# Fitting a minibinder to the phosphohistidine phosphatase SixA

The site on SixA, a phosphohistidine phosphatase from Nitrospirota, poses a problem of mixed chemistry: exposed hydrophobic side chains lie among acidic and basic ones. Covering a nonpolar patch is generally favorable, but stripping water from a nearby charge is costly unless the binder supplies a partner for it. A 68-residue minibinder has to manage both at once.

Target sequence: MKLYLLRHGEAKSKDEDPEQALTDNGQAAVLRVASFAQGAGVSAARIVHSGKRRARQTAEIIAGLLKPTPALSASDGLDPMDEPGIWMSRLDEEKQPIMLVGHLPYMGRLASVLLCGNSEKETITFTAGSMLCLHRSTEGAWTVQWMITPAMLR

Starting binder sequence: QREPDPDDAETPADRLRRRRNRPEQREDDREFLRRLLRELRRRLRQGPSGEHARILRRLIRMIERMLQ

Predicted structure:
């Protein structure tokens, strides 16, 4: 089973925009990641995001580029300071490829608890707009398949 | 010094990426956006479902605005 973890694209500061929408640069970066992912055959049944505007916009861009179109939804448990154990437990029940769109430090903590059992150990560095692909074996072991960043695609 | 939300904290890598917004990169981005716009318009003409069509139209408008 494949899991895709995305950090939202570059967003405006709260001073620029109380809703913290993606910047133009952030939108372009996510479009490049989405286009690459589609060409590489990335497929997910669902994209789930935190509901924050920057995460929703990121998820919508990805959904628009992937074939077939993933189902989109918002969920609790993906906010920056949420405990990763919530989604770690939910992922035990996911049988189809799924994508989660969220924030730091959450995405790093979730990746670390899945990969090494310790959410506080530093394992994966997420730059804005980065996509990490993890695979879960039939025995429940998580491994890194690949990671792409917007900087790699410029 | 303002205390950012944890997710708003800009990393060293974020700062480096932002400083790469040079004219050449802007023109490369515009060429990419034009190619993507043509592809998304083609997909929309294929008659996708209502929700998928809505997402495609939103992306097309986003890219059109970025090319202004």

Every structure and binding outcome described here is computed, not measured.

In the starting model, binder helices 2 and 3 lie across target L31, I61, G64 and L65, flanked by salt bridges, while the binder's N-terminal loop reaches toward target H8 and R54. Each round mutates the parent, meaning the best design so far.

## Round 1: D5S and H52Q

D5S with H52Q leaves the binder's predicted hold on the target about as it was. In the binder's loop, D5 only grazes target K14, whereas S5 rests against target P80. On helix 3, Q52 still touches target T69 but lacks the hydrogen bond that H52 makes to it. That bond may be dispensable, or offset by gains such as a salt bridge from binder D8 to target R54. Neither mutation is kept.

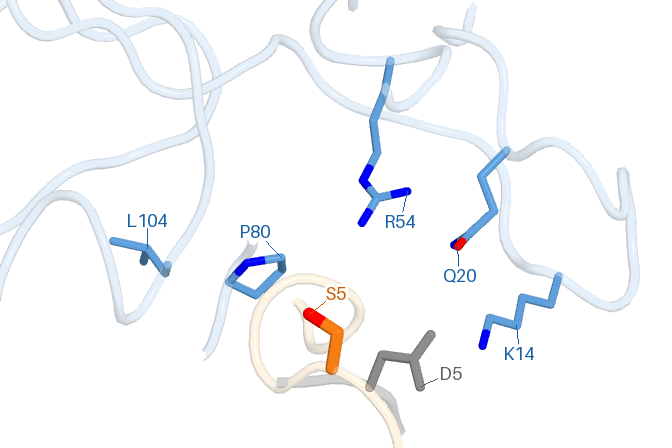
D5S near target K14, R54 and P80, with the old side chain in gray, the new one in orange and target residues in blue. These views use one predicted model apiece and draw its polar contacts as dashes; the text follows the consensus of the predictions, so the two can differ.

## Round 2: P6I and I55Y

As a result of P6I and I55Y, predicted affinity is essentially neither gained nor lost. Binder loop position 6 gives up its contact with target M81. On helix 3, the larger Y55 settles against target A63, G64 and T69, which I55 only brushes. Elsewhere, binder D29 loses its salt bridge to target R154, and binder R43 its hydrogen bonds to the target backbone. Gains and losses may cancel, and the parent stays.

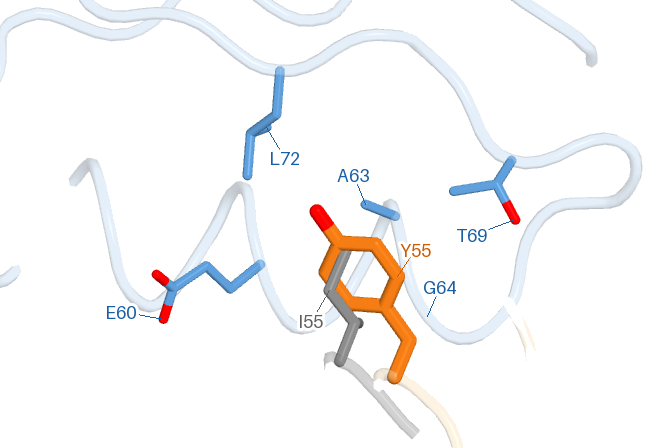
I55Y beside target E60, A63, G64, T69 and L72.

## Round 3: D29V and L33A

Here D29V with L33A sharply lowers predicted binding. In the parent's helix 2, D29 forms salt bridges with target R32 and R154, and L33 lies at the edge of target L31. Valine removes the charge and alanine removes nonpolar bulk. The variant cannot be placed reliably on the target, so its contacts cannot tell us which loss matters. Both mutations are dropped.

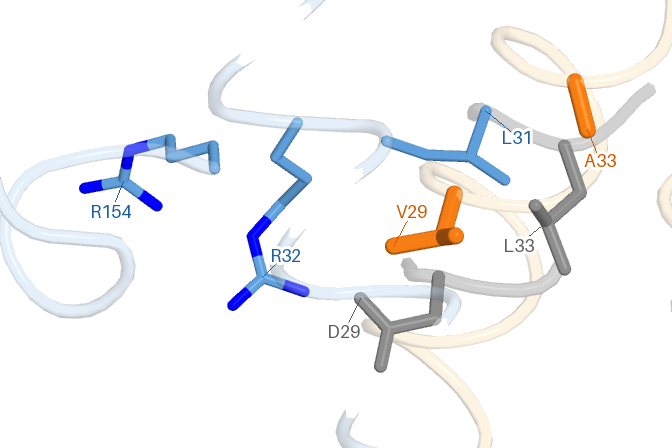
D29V and L33A with target L31, R32 and R154.

## Round 4: D5E and D29N

D5E with D29N leaves the modelled hold looser than the parent's. Binder E5 finds no lasting partner, though D5 has little contact to lose. Binder N29 hydrogen-bonds to target R32 in place of the salt bridges to R32 and R154. Asparagine is close to aspartate in shape but neutral, which makes lost charge pairing the likelier cause. The parent is retained.

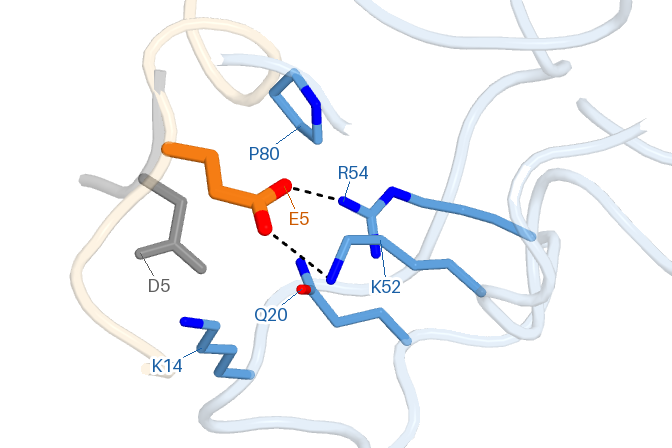
D5E among target K14, Q20, K52, R54 and P80.

## Round 5: D5Y and D7Y

With D5Y and D7Y, computed affinity shows no real gain or loss. In the parent's loop, D7 hydrogen-bonds to target H8, H103 and the L104 backbone, and pairs with target R54. Y7 merely skims target M81 and L104, while Y5 has no stable contact. The contacts do not explain why so large a loss is tolerated; perhaps this loop contributes less than its appearance suggests. Neither tyrosine is carried forward.

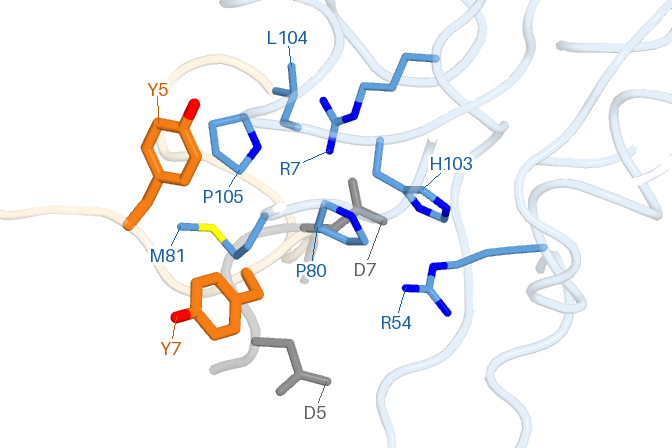
D7Y and D5Y near target R7, R54, M81, H103 and L104.

## Round 6: A13E and D29N

Here A13E with D29N lowers predicted binding. On binder helix 1, E13 lies against target T127, which alanine hardly reaches. Binder N29 again trades its salt bridges for a hydrogen bond to target R32. The same setback with a different companion mutation strengthens the inference that position 29 needs its charge. The pair is discarded.

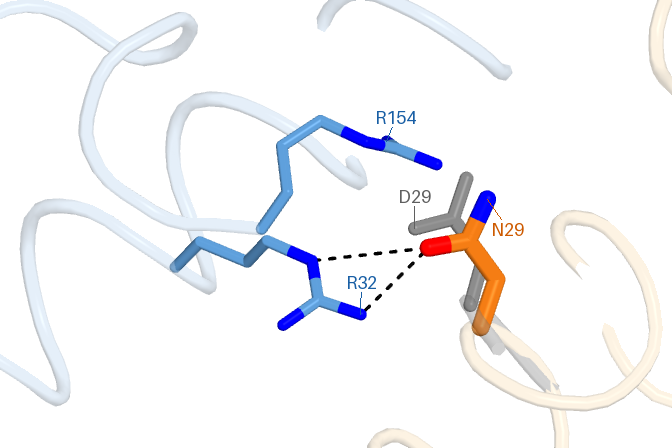
D29N with target R32 and R154.

## Round 7: D7L and L40W

D7L with L40W leaves the predicted hold much looser. Binder L7 loses the aspartate's polar network. On helix 2, L40 touches target L65, and W40 adds contact with target G64, including a hydrogen bond to its backbone. However, binder F32 no longer leans on target R32, nor binder R43 on target K67. Since round 5 tolerates losing D7, a bulky tryptophan disturbing its neighbors is the more plausible explanation. The parent stands.

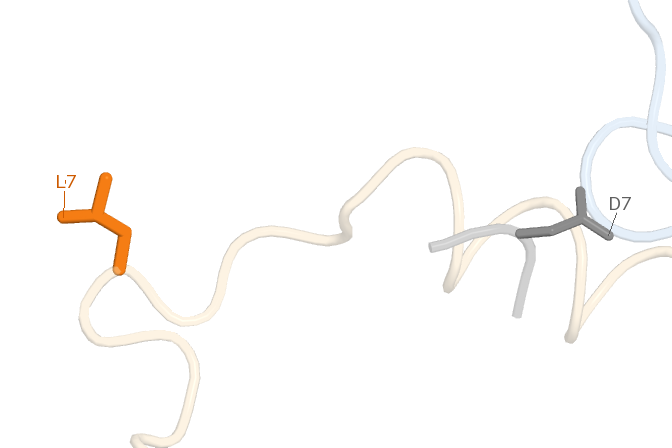
D7L, with the old binder laid onto the new pose and no target residue close enough to draw.

## Round 8: D29Y and R58K

As a result of D29Y and R58K, much predicted affinity is lost. On binder helix 3, K58 preserves the salt bridge to target E60. Binder Y29 lies against target A28 and R32 but cannot pair charges with the target's arginines. Added packing seems a poor substitute for the acid, although the lysine may share the blame. Neither mutation is kept.

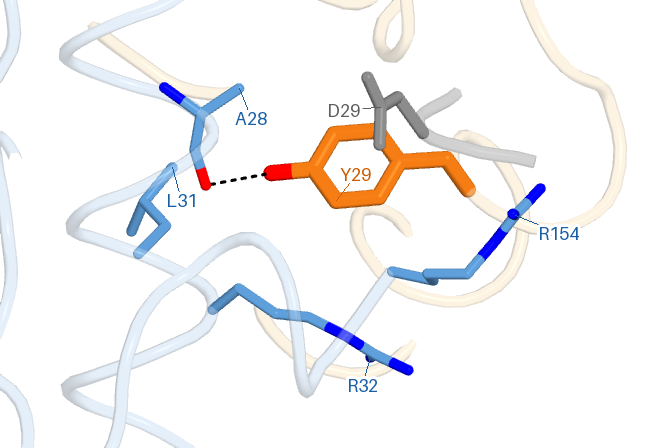
D29Y beside target A28, L31, R32 and R154.

## Round 9: D14N and L36F

Here D14N with L36F greatly lowers modelled binding. In the parent, D14 on helix 1 pairs with target R7 and hydrogen-bonds to the backbone of target A128, while L36 on helix 2 sits on target L31. No trustworthy arrangement emerges for the variant. Lost charge, crowding by the rigid ring, or both could be responsible, and the parent is unchanged.

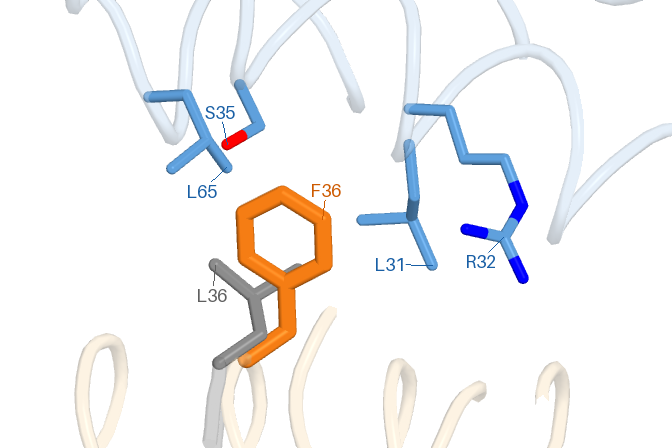
L36F with target L31, R32, S35 and L65.

## Round 10: A13E and R43M

A13E with R43M leaves the expected hold roughly where it was. Binder E13 has no consistent contact this time. On helix 2, R43 hydrogen-bonds to the backbone of target G64 and L65, but also brings its positive charge near target K67. M43 keeps the K67 contact while shedding both the bonds and the repulsion, possibly an even trade. The pair is not adopted.

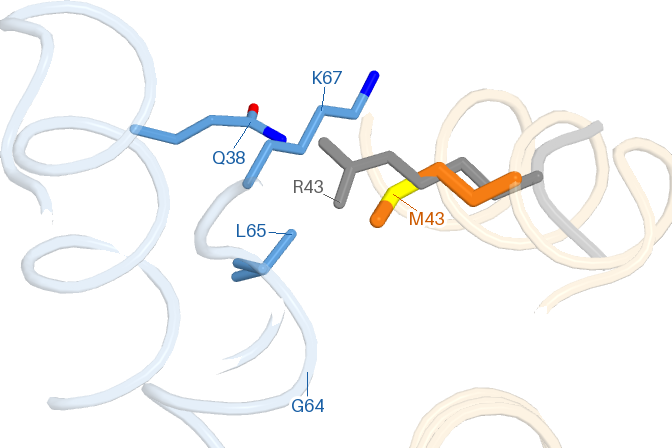
R43M near target Q38, G64, L65 and K67.

## Round 11: F32R and E39Q

F32R and E39Q together bring a large loss of predicted affinity. On the parent's helix 2, F32 covers target L31, R32 and S35, and E39 pairs with target K67. The variant has no dependable pose to inspect. Replacing a nonpolar ring with a positive charge beside the target's own arginine is plausibly costly, as is neutralizing the glutamate. Both mutations are dropped.

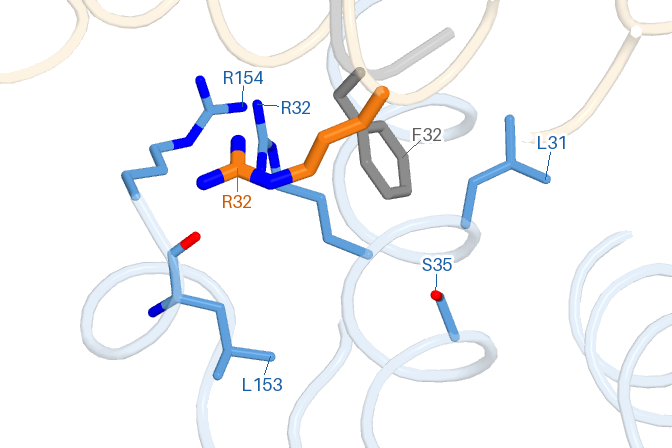
F32R, with the variant laid onto the parent's pose, near target L31, R32, S35 and R154.

## Round 12: Q25L

Q25L leaves the predicted hold tighter than the parent's. In the binder loop before helix 2, Q25 only grazes target R154, whereas L25 nestles against target D24 and N25. The pose shifts: binder M66 gains contact with target D24, and binder R43 hydrogen-bonds to target Q38 instead of the G64 backbone.

Even polar residues offer carbon atoms to pack against, which may be why leucine suits this spot. The gain belongs to this single mutation, though it could arise through local packing or the wider shift. This variant becomes the parent.

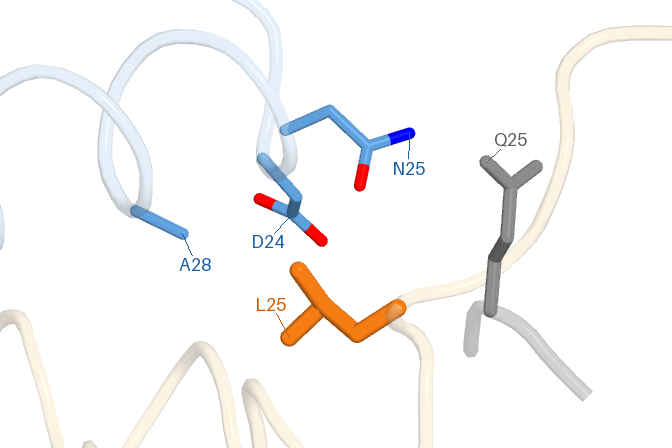
Q25L with target D24, N25 and A28, the old binder laid onto the new pose.

## Round 13: R18H and P23Y

Here R18H with P23Y keeps predicted binding about steady. Position 18 on binder helix 1 stays marginal, near target E10. In the following loop, P23 makes a backbone hydrogen bond to target N25, while Y23 instead hydrogen-bonds to target E16 and lies against E16 and T23. This looks like an exchange of similar value, and the Q25L parent remains.

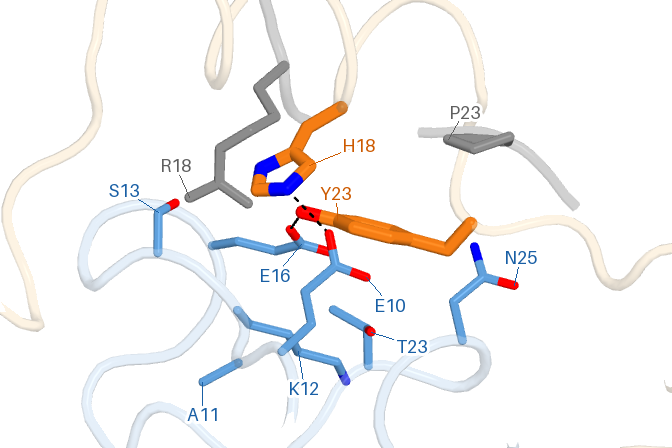
P23Y and R18H near target E10, S13, E16, T23 and N25.

## Round 14: M66Y

M66Y leaves the computed hold far looser. On binder helix 3, M66 fits against target D24, Q27, A28 and L31. Y66 gains a hydrogen bond to the backbone of target D24 but loses Q27 and L31, and binder L25 comes away from target D24 and N25. A rigid ring apparently cannot follow this surface as flexible methionine does. The parent keeps M66.

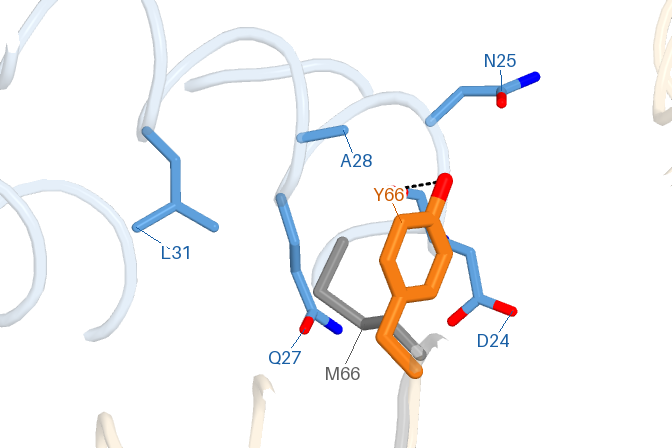
M66Y beside target D24, N25, Q27, A28 and L31.

## Round 15: M62F

As a result of M62F, predicted affinity falls steeply. Binder M62, a turn earlier on helix 3, spans target Q27, L31 and I61, whereas F62 makes only glancing contact with target Q27 and Q57. Both side chains are hydrophobic, so shape is the likely issue. A new salt bridge from binder R18 to target E16 does not make up the difference, and M62 stays.

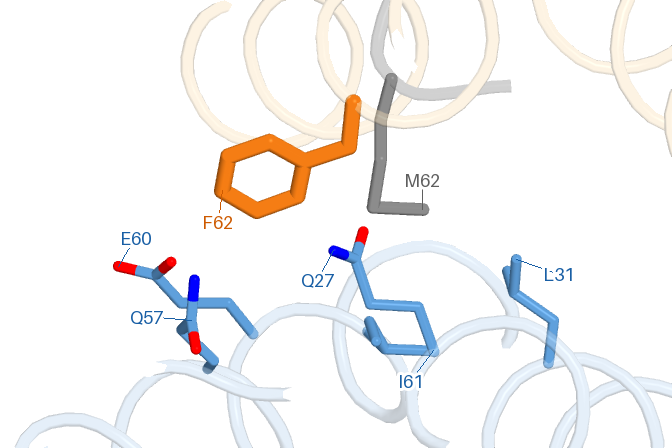
M62F among target Q27, L31, Q57, E60 and I61.

## Round 16: R43W and L59I

Here R43W with L59I raises predicted binding. On binder helix 2, W43 gives up arginine's hydrogen bond to target Q38, removes the like charge near target K67, and spreads over G64, L65 and K67. On helix 3, I59 keeps leucine's contacts with target I61 and G64 and adds L65. Binder H52 also gains a hydrogen bond to the backbone of target G64.

Fuller coverage of this target helix end may explain the gain, since removing the charge in round 10, on an earlier parent, brings none. Neither mutation is tested alone, so both enter the new parent with the credit unresolved.

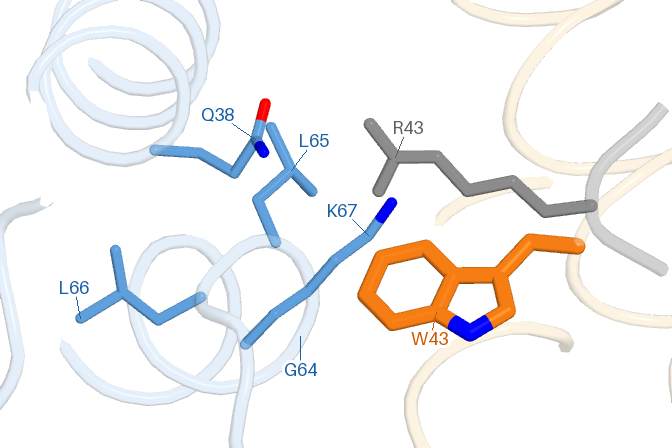
R43W with target Q38, G64, L65, L66 and K67.

## Round 17: R22Y

R22Y leaves the modelled hold much as it was. Binder loop residue R22 forms salt bridges with target E10 and E16. Y22 instead rests on target K12, E16 and T23 and hydrogen-bonds to the backbone of target S13. This edge of the site seems to accept either chemistry, and the parent retains R22.

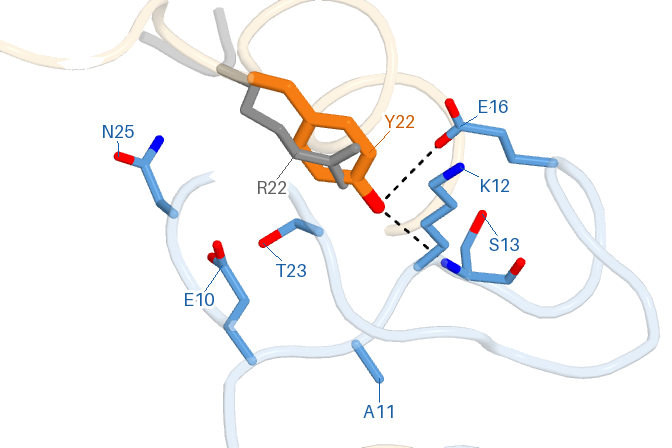
R22Y near target E10, K12, S13, E16 and T23.

## Round 18: D28P and I63V

As a result of D28P and I63V, predicted affinity is lost. On binder helix 2, P28 keeps the backbone hydrogen bond to target R32 but forfeits the salt bridge to target R154, which binder D29 also loses. On helix 3, the shorter V63 scarcely reaches target L31, where I63 sits in contact. Either change could account for the decline, and neither is kept.

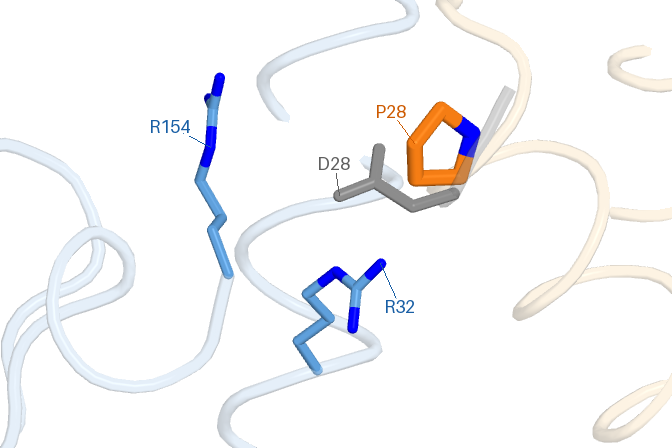
D28P with target R32 and R154.

## What SixA wants from a binder

The best design carries Q25L, R43W and L59I, and is predicted to bind far better than the start.

Final binder sequence: QREPDPDDAETPADRLRRRRNRPELREDDREFLRRLLRELRRWLRQGPSGEHARILRRIIRMIERMLQ

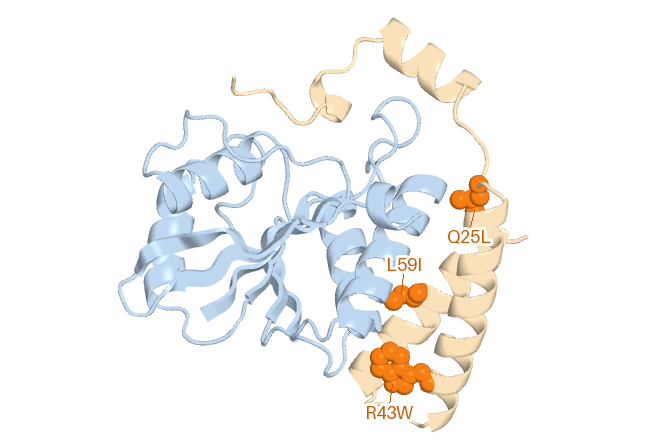
The whole final complex, with the target in pale blue, the binder in pale orange and side chains that differ from the start as orange spheres.

The predictions favor a closely fitted nonpolar face on binder helices 2 and 3. Binder F32, L36, L40, I59, M62 and I63 cover the patch around target L31, I61 and L65. Flexible methionine suits binder positions 62 and 66, and leucine at binder position 25 extends the packing to target D24 and N25. At the other end, binder W43, tested together with I59, lies over target G64, L65 and K67.

Beside this face, the models favor an acid at binder position 29 facing target R32 and R154. Every variant replacing it fares worse, although each carries a second mutation. Binder D28 and R58 add charge pairs with target R154 and E60, respectively. The binder's N-terminal loop and positions 22 and 23 appear more forgiving. In the final model it is binder D5, rather than D7, that meets target H8 and R54, so the details of that loop deserve less trust.

The predictions argue most directly against the aromatic replacements at binder positions 62 and 66. With less certainty, because the mutations come in pairs, they also disfavor neutralizing binder D29, enlarging L36 or L40, placing a positive charge at position 32, and combining proline at 28 with a shorter side chain at 63.